Student: The target is CsgH, a chaperone of curli-like amyloid fiber formation from Rhizobiaceae: MNGQTILGNSSDPRIKACGVRIGGQEMATLRPFIEGAADLNGSFALSIAKQSPGGSSTTSQKNRFSEGSLGDTQVVINRPGRVRITLVVTDDAGKTLCDLDQTIELSQPMTRI
The starting design is an 86-residue minibinder: ELLKYEDDNVTVTATADKKGKVTVIVYKDGKELFEVTHTFDIKNPKLTLTPDKKKKTYTVTAKSKDKTHTLTVKENDNGTATEYVQ

Predicted starting complex, target first:
Amino acid sequence: MNGQTILGNSSDPRIKACGVRIGGQEMATLRPFIEGAADLNGSFALSIAKQSPGGSSTTSQKNRFSEGSLGDTQVVINRPGRVRITLVVTDDAGKTLCDLDQTIELSQPMTRI
Amino acid sequence: ELLKYEDDNVTVTATADKKGKVTVIVYKDGKELFEVTHTFDIKNPKLTLTPDKKKKTYTVTAKSKDKTHTLTVKENDNGTATEYVQ
Repeated sequence: MNGQTILGNSSDPRIKACGVRIGGQEMATLRPFIEGAADLNGSFALSIAKQSPGGSSTTSQKNRFSEGSLGDTQVVINRPGRVRITLVVTDDAGKTLCDLDQTIELSQPMTRI
Repeated sequence: ELLKYEDDNVTVTATADKKGKVTVIVYKDGKELFEVTHTFDIKNPKLTLTPDKKKKTYTVTAKSKDKTHTLTVKENDNGTATEYVQ
């Protein structure tokens, strides 16, 4: 499975889809996204809370976005672990464009043959 | 504790509270590009900030007793961030 998409919620008709894409084999790569109108500008906050045998940690990123794209934003974290992912995307008028709060399991990395 | 790295057009600050919450902020041309906050499960960490100008990476090492953790933040070409946590 090349990747997984965790879909967020939006009630704004300018948003076709939003969420976080998860990829990577040894490490998990988490990329937030929105898809829709190209003239959207605003800010986003991504937070990842991870629990694993080595302990727990929380990380977050905050940035602006323009032209309907969150750019190349990503977080690379170790596998395995249980992660709570939150994403809030807000336009410059203060309207929420995307809202995500999901908990998923990151599986153990697999040895290649 | 506050750590700071500066070059011609980039400033990076790293701070920590007593509970292990580390905040890294990257500024470019006087403007904040992004902020990364990571909480290590350690108390009263001692921080070291190691920049790599060629790779545009900024590694914070957090130490307490027998534990060492790292957070590496990379500035992507478009001003977004890639974050690696160990």
How does it sit?

Tutor: Every structure and binding outcome here is computed, not measured. Binder strand 4 pairs backbones with target Thr58, Ser60 and Lys62, and strand 8 with target Gln74 and Val76. The loop before strand 8 meets target Asp72. Each swap alters the parent, the best binder so far.

Student: Binder Thr37 and Glu83 both hydrogen-bond to target Thr59, and Glu83 also rests against target Val75. If Thr37Asn/Glu83Arg were the only difference, would binding stay the same?

Tutor: No, it is predicted to fall sharply. No reliable binding arrangement emerges, and either swap could be responsible.

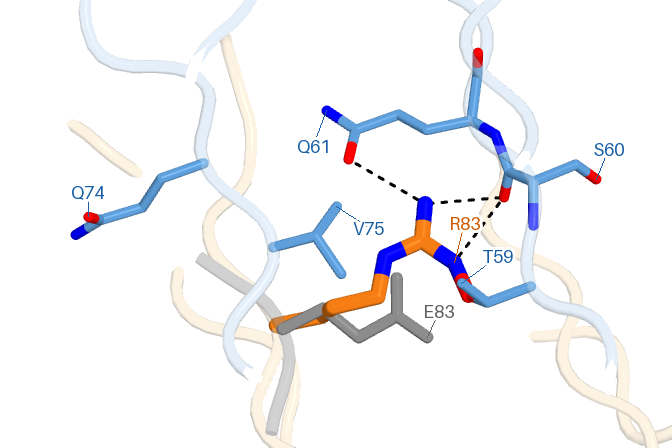
Glu83Arg, with the old side chain gray, the new orange, and target Thr59, Gln61 and Val75 blue. The close-ups each come from a single predicted structure, whose polar contacts are dashed; a bond that most other predictions lack is treated as absent in the text.

Student: Does Thr37Ser/Glu83Trp, at those same contacts, compromise binding?

Tutor: Yes, predicted binding weakens, and the binder's placement is uncertain. Tryptophan may crowd the interface, but its effect isn't isolated.

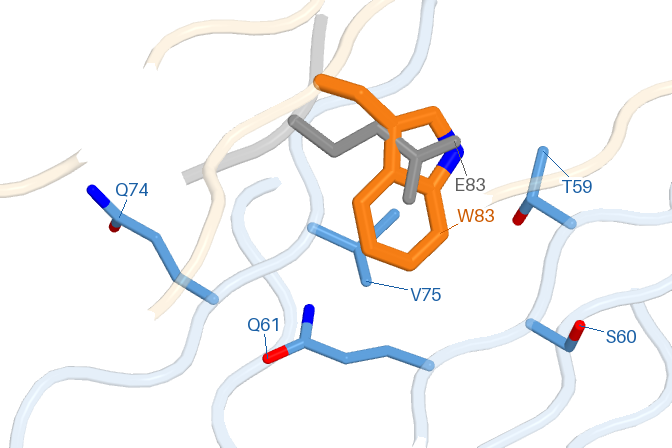
Glu83Trp beside target Thr59, Gln61 and Val75.

Student: Binder Val85, like Glu83, pairs backbones with target Val76. Tell me if Glu83Trp/Val85Ile compromises binding.

Tutor: It does, severely, in the prediction. There are no trustworthy contacts to inspect, though both swaps add bulk to one face of the strand.

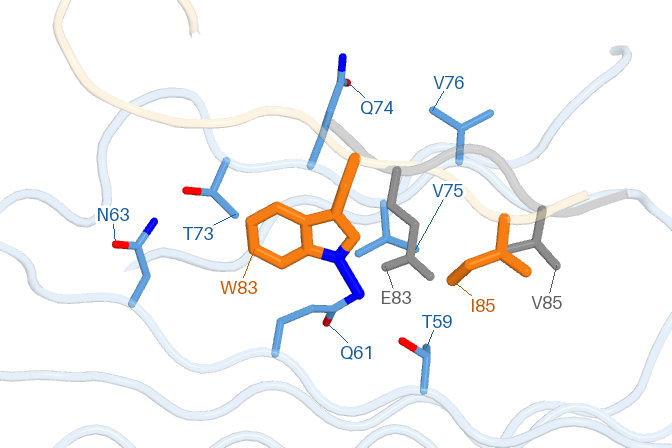
Glu83Trp/Val85Ile with target Thr59, Val75 and Val76.

Student: With Glu83Lys alone, beside target Thr59 and Val75, does the binder attach better?

Tutor: No, it is predicted to attach far less well, with no dependable placement. This position alone can therefore undo the fit, perhaps because a long, positive side chain suits it poorly.

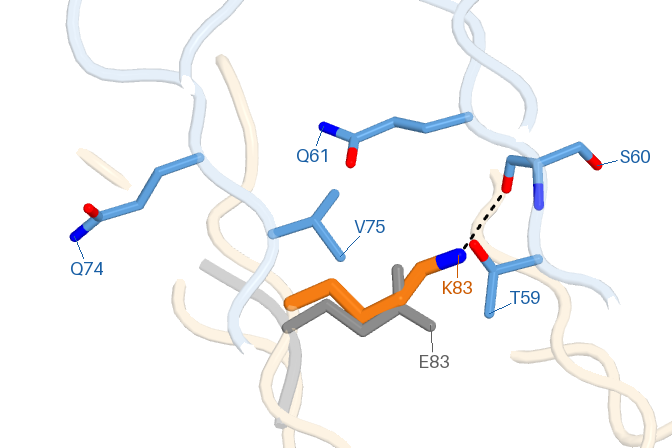
Glu83Lys beside target Thr59, Gln61 and Val75.

Student: Binder Tyr84 leans on target Val76. With only Tyr84Phe, would binding stay the same?

Tutor: Yes, predicted binding is similar, so the parent stays. Phenylalanine keeps that contact, suggesting the hydroxyl is dispensable.

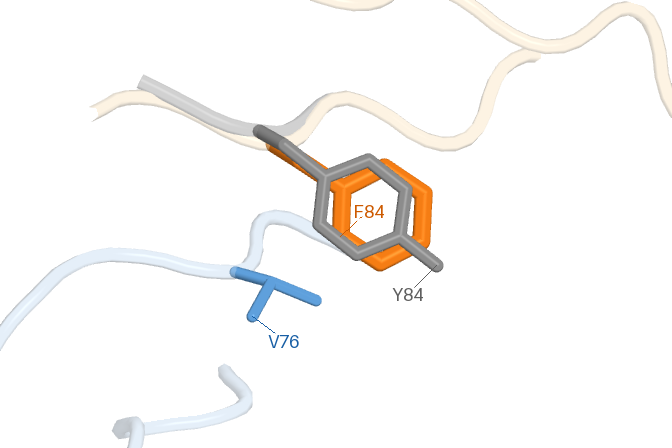
Tyr84Phe next to target Val76.

Student: Binder Phe34 grazes target Lys62 and Asn63, while binder Glu35 pairs backbones with that lysine. Does Phe34Leu/Glu35Tyr compromise binding?

Tutor: No, it is predicted to match the parent. The leucine settles against target Gln61, while the tyrosine loses the pairing and only skims the strand. Gain and loss may cancel.

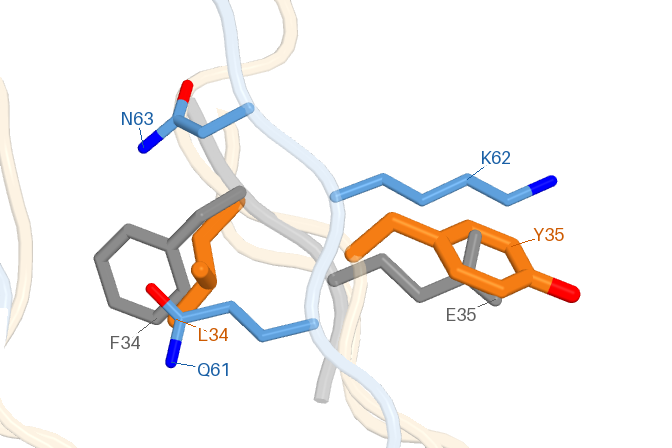
Phe34Leu/Glu35Tyr with target Gln61, Lys62 and Asn63.

Student: Binder Asn78 hydrogen-bonds to target Asp72. Tell me if Asn78Tyr compromises binding.

Tutor: No, modelled binding is intact. Tyrosine lies against target Gly71 instead, possibly offsetting that lost bond and others to target Thr59.

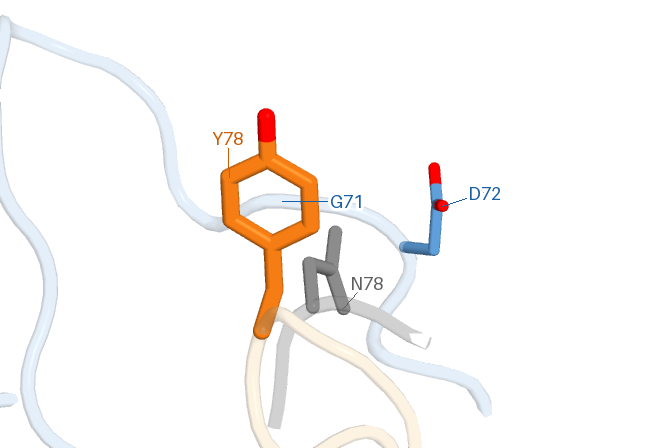
Asn78Tyr beside target Gly71 and Asp72.

Student: Binder Thr80 sits against target Thr73, and binder Ala81 pairs backbones with target Gln74. After Thr80Lys/Ala81Thr, does the design attach better?

Tutor: No, it is expected to attach less well. Its position is too uncertain for contacts to explain why or single out either swap.

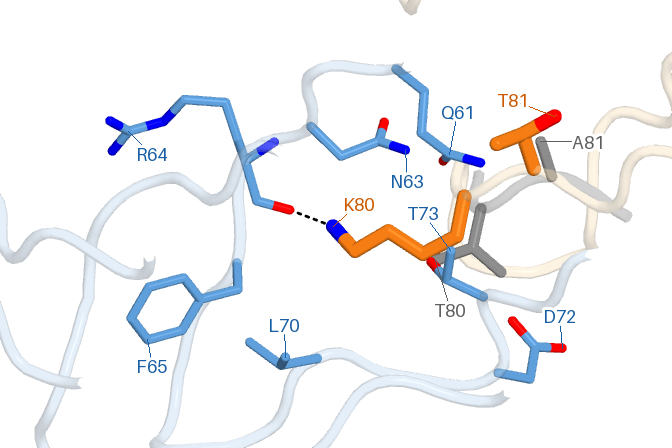
Thr80Lys/Ala81Thr with target Gln61, Asn63, Asp72 and Thr73.

Student: If Ala81Ile were the only change, at that pairing with target Gln74, would binding stay the same?

Tutor: Yes, about the same, as computed. Isoleucine keeps the pairing and reaches target Gln61, so there seems to be room, but little reward for filling it.

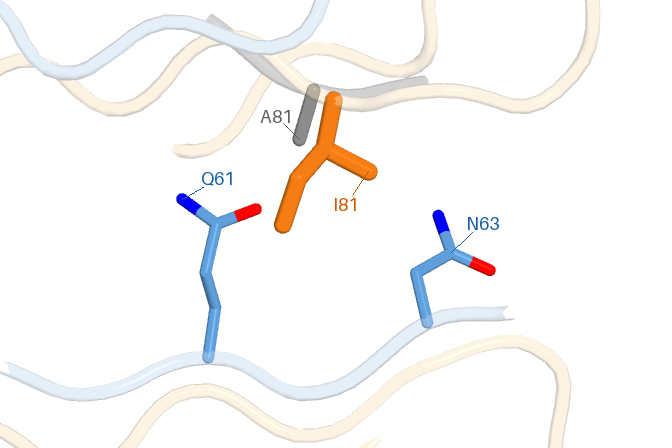
Ala81Ile near target Gln61 and Asn63.

Student: Binder Glu35 pairs with target Lys62, and binder His38 lies against target Ser57 and Thr59. Does Glu35Asn/His38Leu compromise binding?

Tutor: No, predicted binding roughly matches the parent's. Asparagine loses the pairing, and leucine retains only target Ser57. The contacts don't explain why these losses are tolerated.

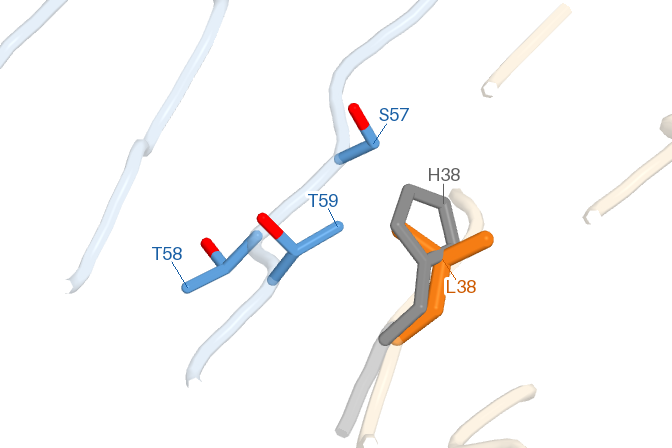
His38Leu beside target Ser57, Thr58 and Thr59.

Student: Returning to binder Asn78 and its hydrogen bond with target Asp72, tell me if Asn78Asp compromises binding.

Tutor: It doesn't; it greatly strengthens predicted binding, and this design becomes the parent. The new aspartate nestles against target Asp72 and hydrogen-bonds to its backbone, which binder Thr80 now bonds to as well. Neighboring negative charges normally repel, so a better loop fit presumably outweighs that cost.

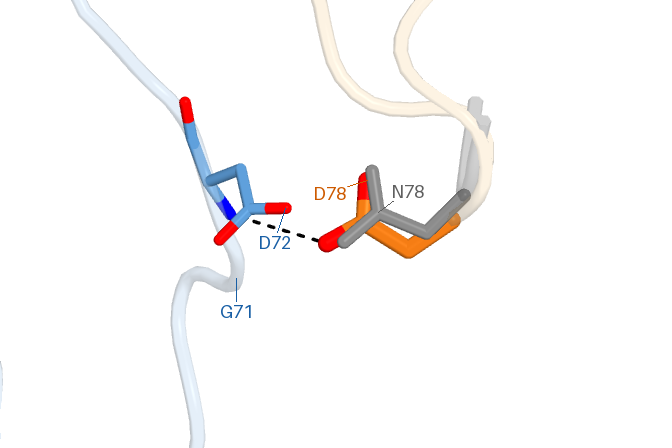
Asn78Asp beside target Gly71 and Asp72.

Student: Binder Lys28 has no lasting target contact, while Glu83 now hydrogen-bonds to target Thr59 and Gln61. After Lys28Arg/Glu83Ala, does the binder attach better?

Tutor: Yes, it is predicted to attach better, and both swaps carry forward. Arginine makes no steady contact, and alanine keeps just the backbone pairing with target Gln74 and Val76. A small side chain may let the strands settle together, which would fit the setbacks with lysine, arginine and tryptophan there, but neither swap is isolated.

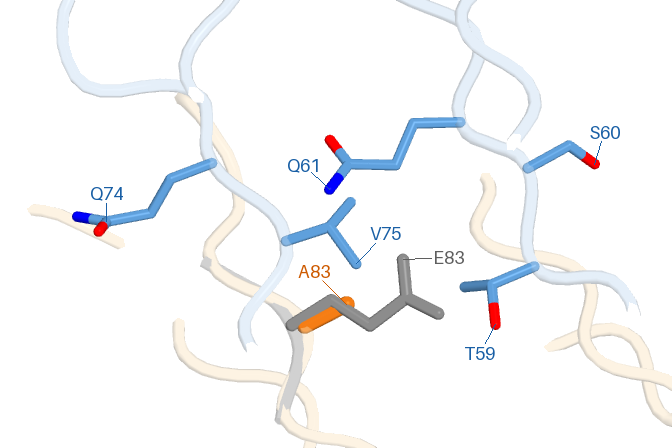
Glu83Ala beside target Thr59, Gln61 and Val75.

Student: Binder Asp41 brushes target Gly55 and Ser56, and binder Asp78 holds target Asp72. With only Asp41Gly/Asp78Arg, would binding stay the same?

Tutor: No, it is predicted to drop steeply. Despite its opposite charge, arginine finds no stable contact, and binder Thr80 loses a bond to target Thr73's backbone. A disturbed loop is plausible, though the flexible glycine, still brushing target Ser56, may contribute.

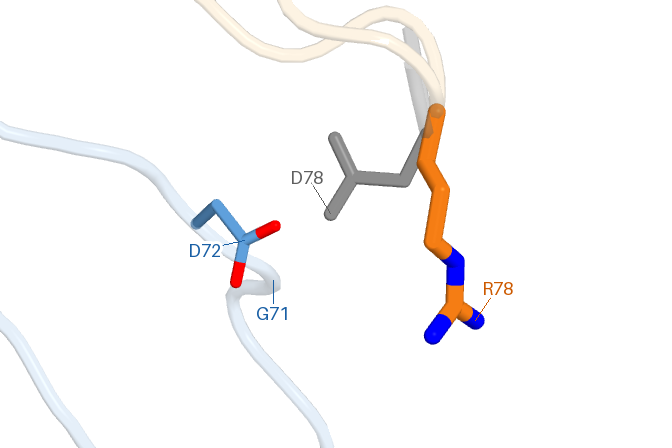
Asp78Arg with target Gly71 and Asp72.

Student: The backbone of binder Leu33 hydrogen-bonds to target Asn63. Does Leu33Lys compromise binding?

Tutor: No, it is predicted to match the parent, which stays. Lysine only grazes target Asn63, but a new bond from binder Ala81's backbone to target Gln61 may compensate.

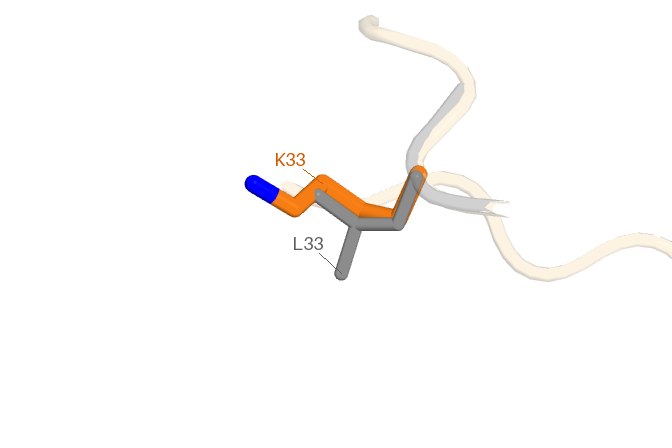
Leu33Lys, with no target residue close enough to draw.

Student: Binder Thr15 and Glu32 make no consistent target contact. Tell me if Thr15Arg/Glu32Asn compromises binding.

Tutor: No, computed binding is about unchanged, probably because neither replacement engages the target either.

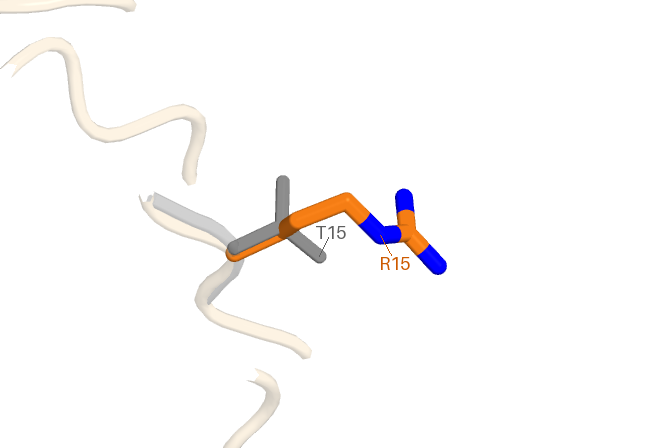
Thr15Arg, with no target residue within drawing range.

Student: Binder Leu33 bonds to target Asn63, while binder Leu71 has no steady contact. After Leu33Lys/Leu71Phe, does the design attach better?

Tutor: Yes, predicted binding improves, and both swaps are kept. Lysine retains the backbone bond, and phenylalanine lightly touches target Thr59. Binder Gln86 gains a bond to target Lys50, while binder His38 loses one to target Thr58. Since Leu33Lys alone changes little, the gain likely involves phenylalanine, alone or with the lysine, perhaps through a shift in how the binder sits.

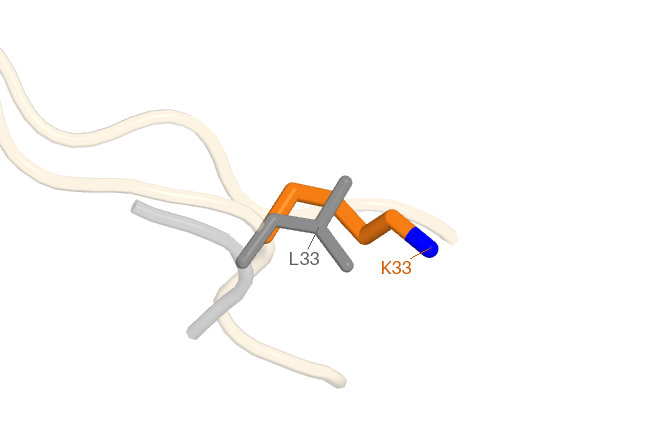
Leu33Lys, with no target residue near enough to show.

Student: Which design is best overall?

Tutor: The one carrying Lys28Arg/Leu33Lys/Leu71Phe/Asn78Asp/Glu83Ala, which has a confidently modelled interface and is predicted to bind far better than the start: ELLKYEDDNVTVTATADKKGKVTVIVYRDGKEKFEVTHTFDIKNPKLTLTPDKKKKTYTVTAKSKDKTHTFTVKENDDGTATAYVQ

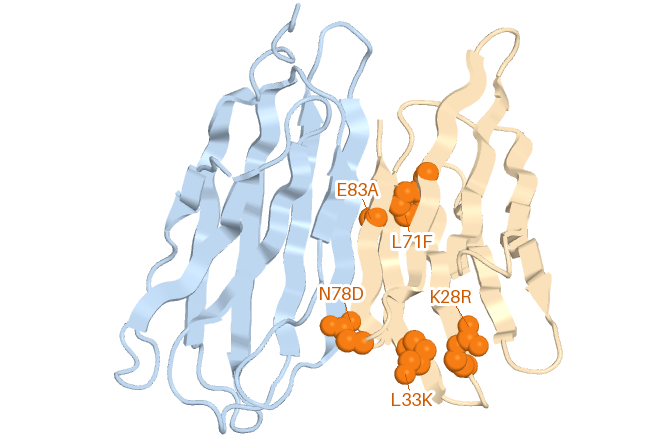
The final complex, target pale blue and binder pale orange, with changed side chains as orange spheres.

Student: What does this target want from a binder?

Tutor: The predictions favor backbone pairing along two strands: binder positions 35, 37 and 39 with target Lys62, Ser60 and Thr58, and binder positions 81, 83 and 85 with target Gln74 and Val76. The clearest side-chain preference is aspartate at binder position 78, which joins Thr80 in bonding to target Asp72's backbone.

Elsewhere on the binder, they favor a small alanine at 83 and an aromatic phenylalanine at 71, each seen only with a partner swap. Either tyrosine or phenylalanine serves at 84, and alanine or isoleucine at 81. They disfavor lysine at 83 and, with less certain blame, arginine or tryptophan there, arginine at 78, and Thr80Lys/Ala81Thr. Local fit appears to count for more than matching opposite charges.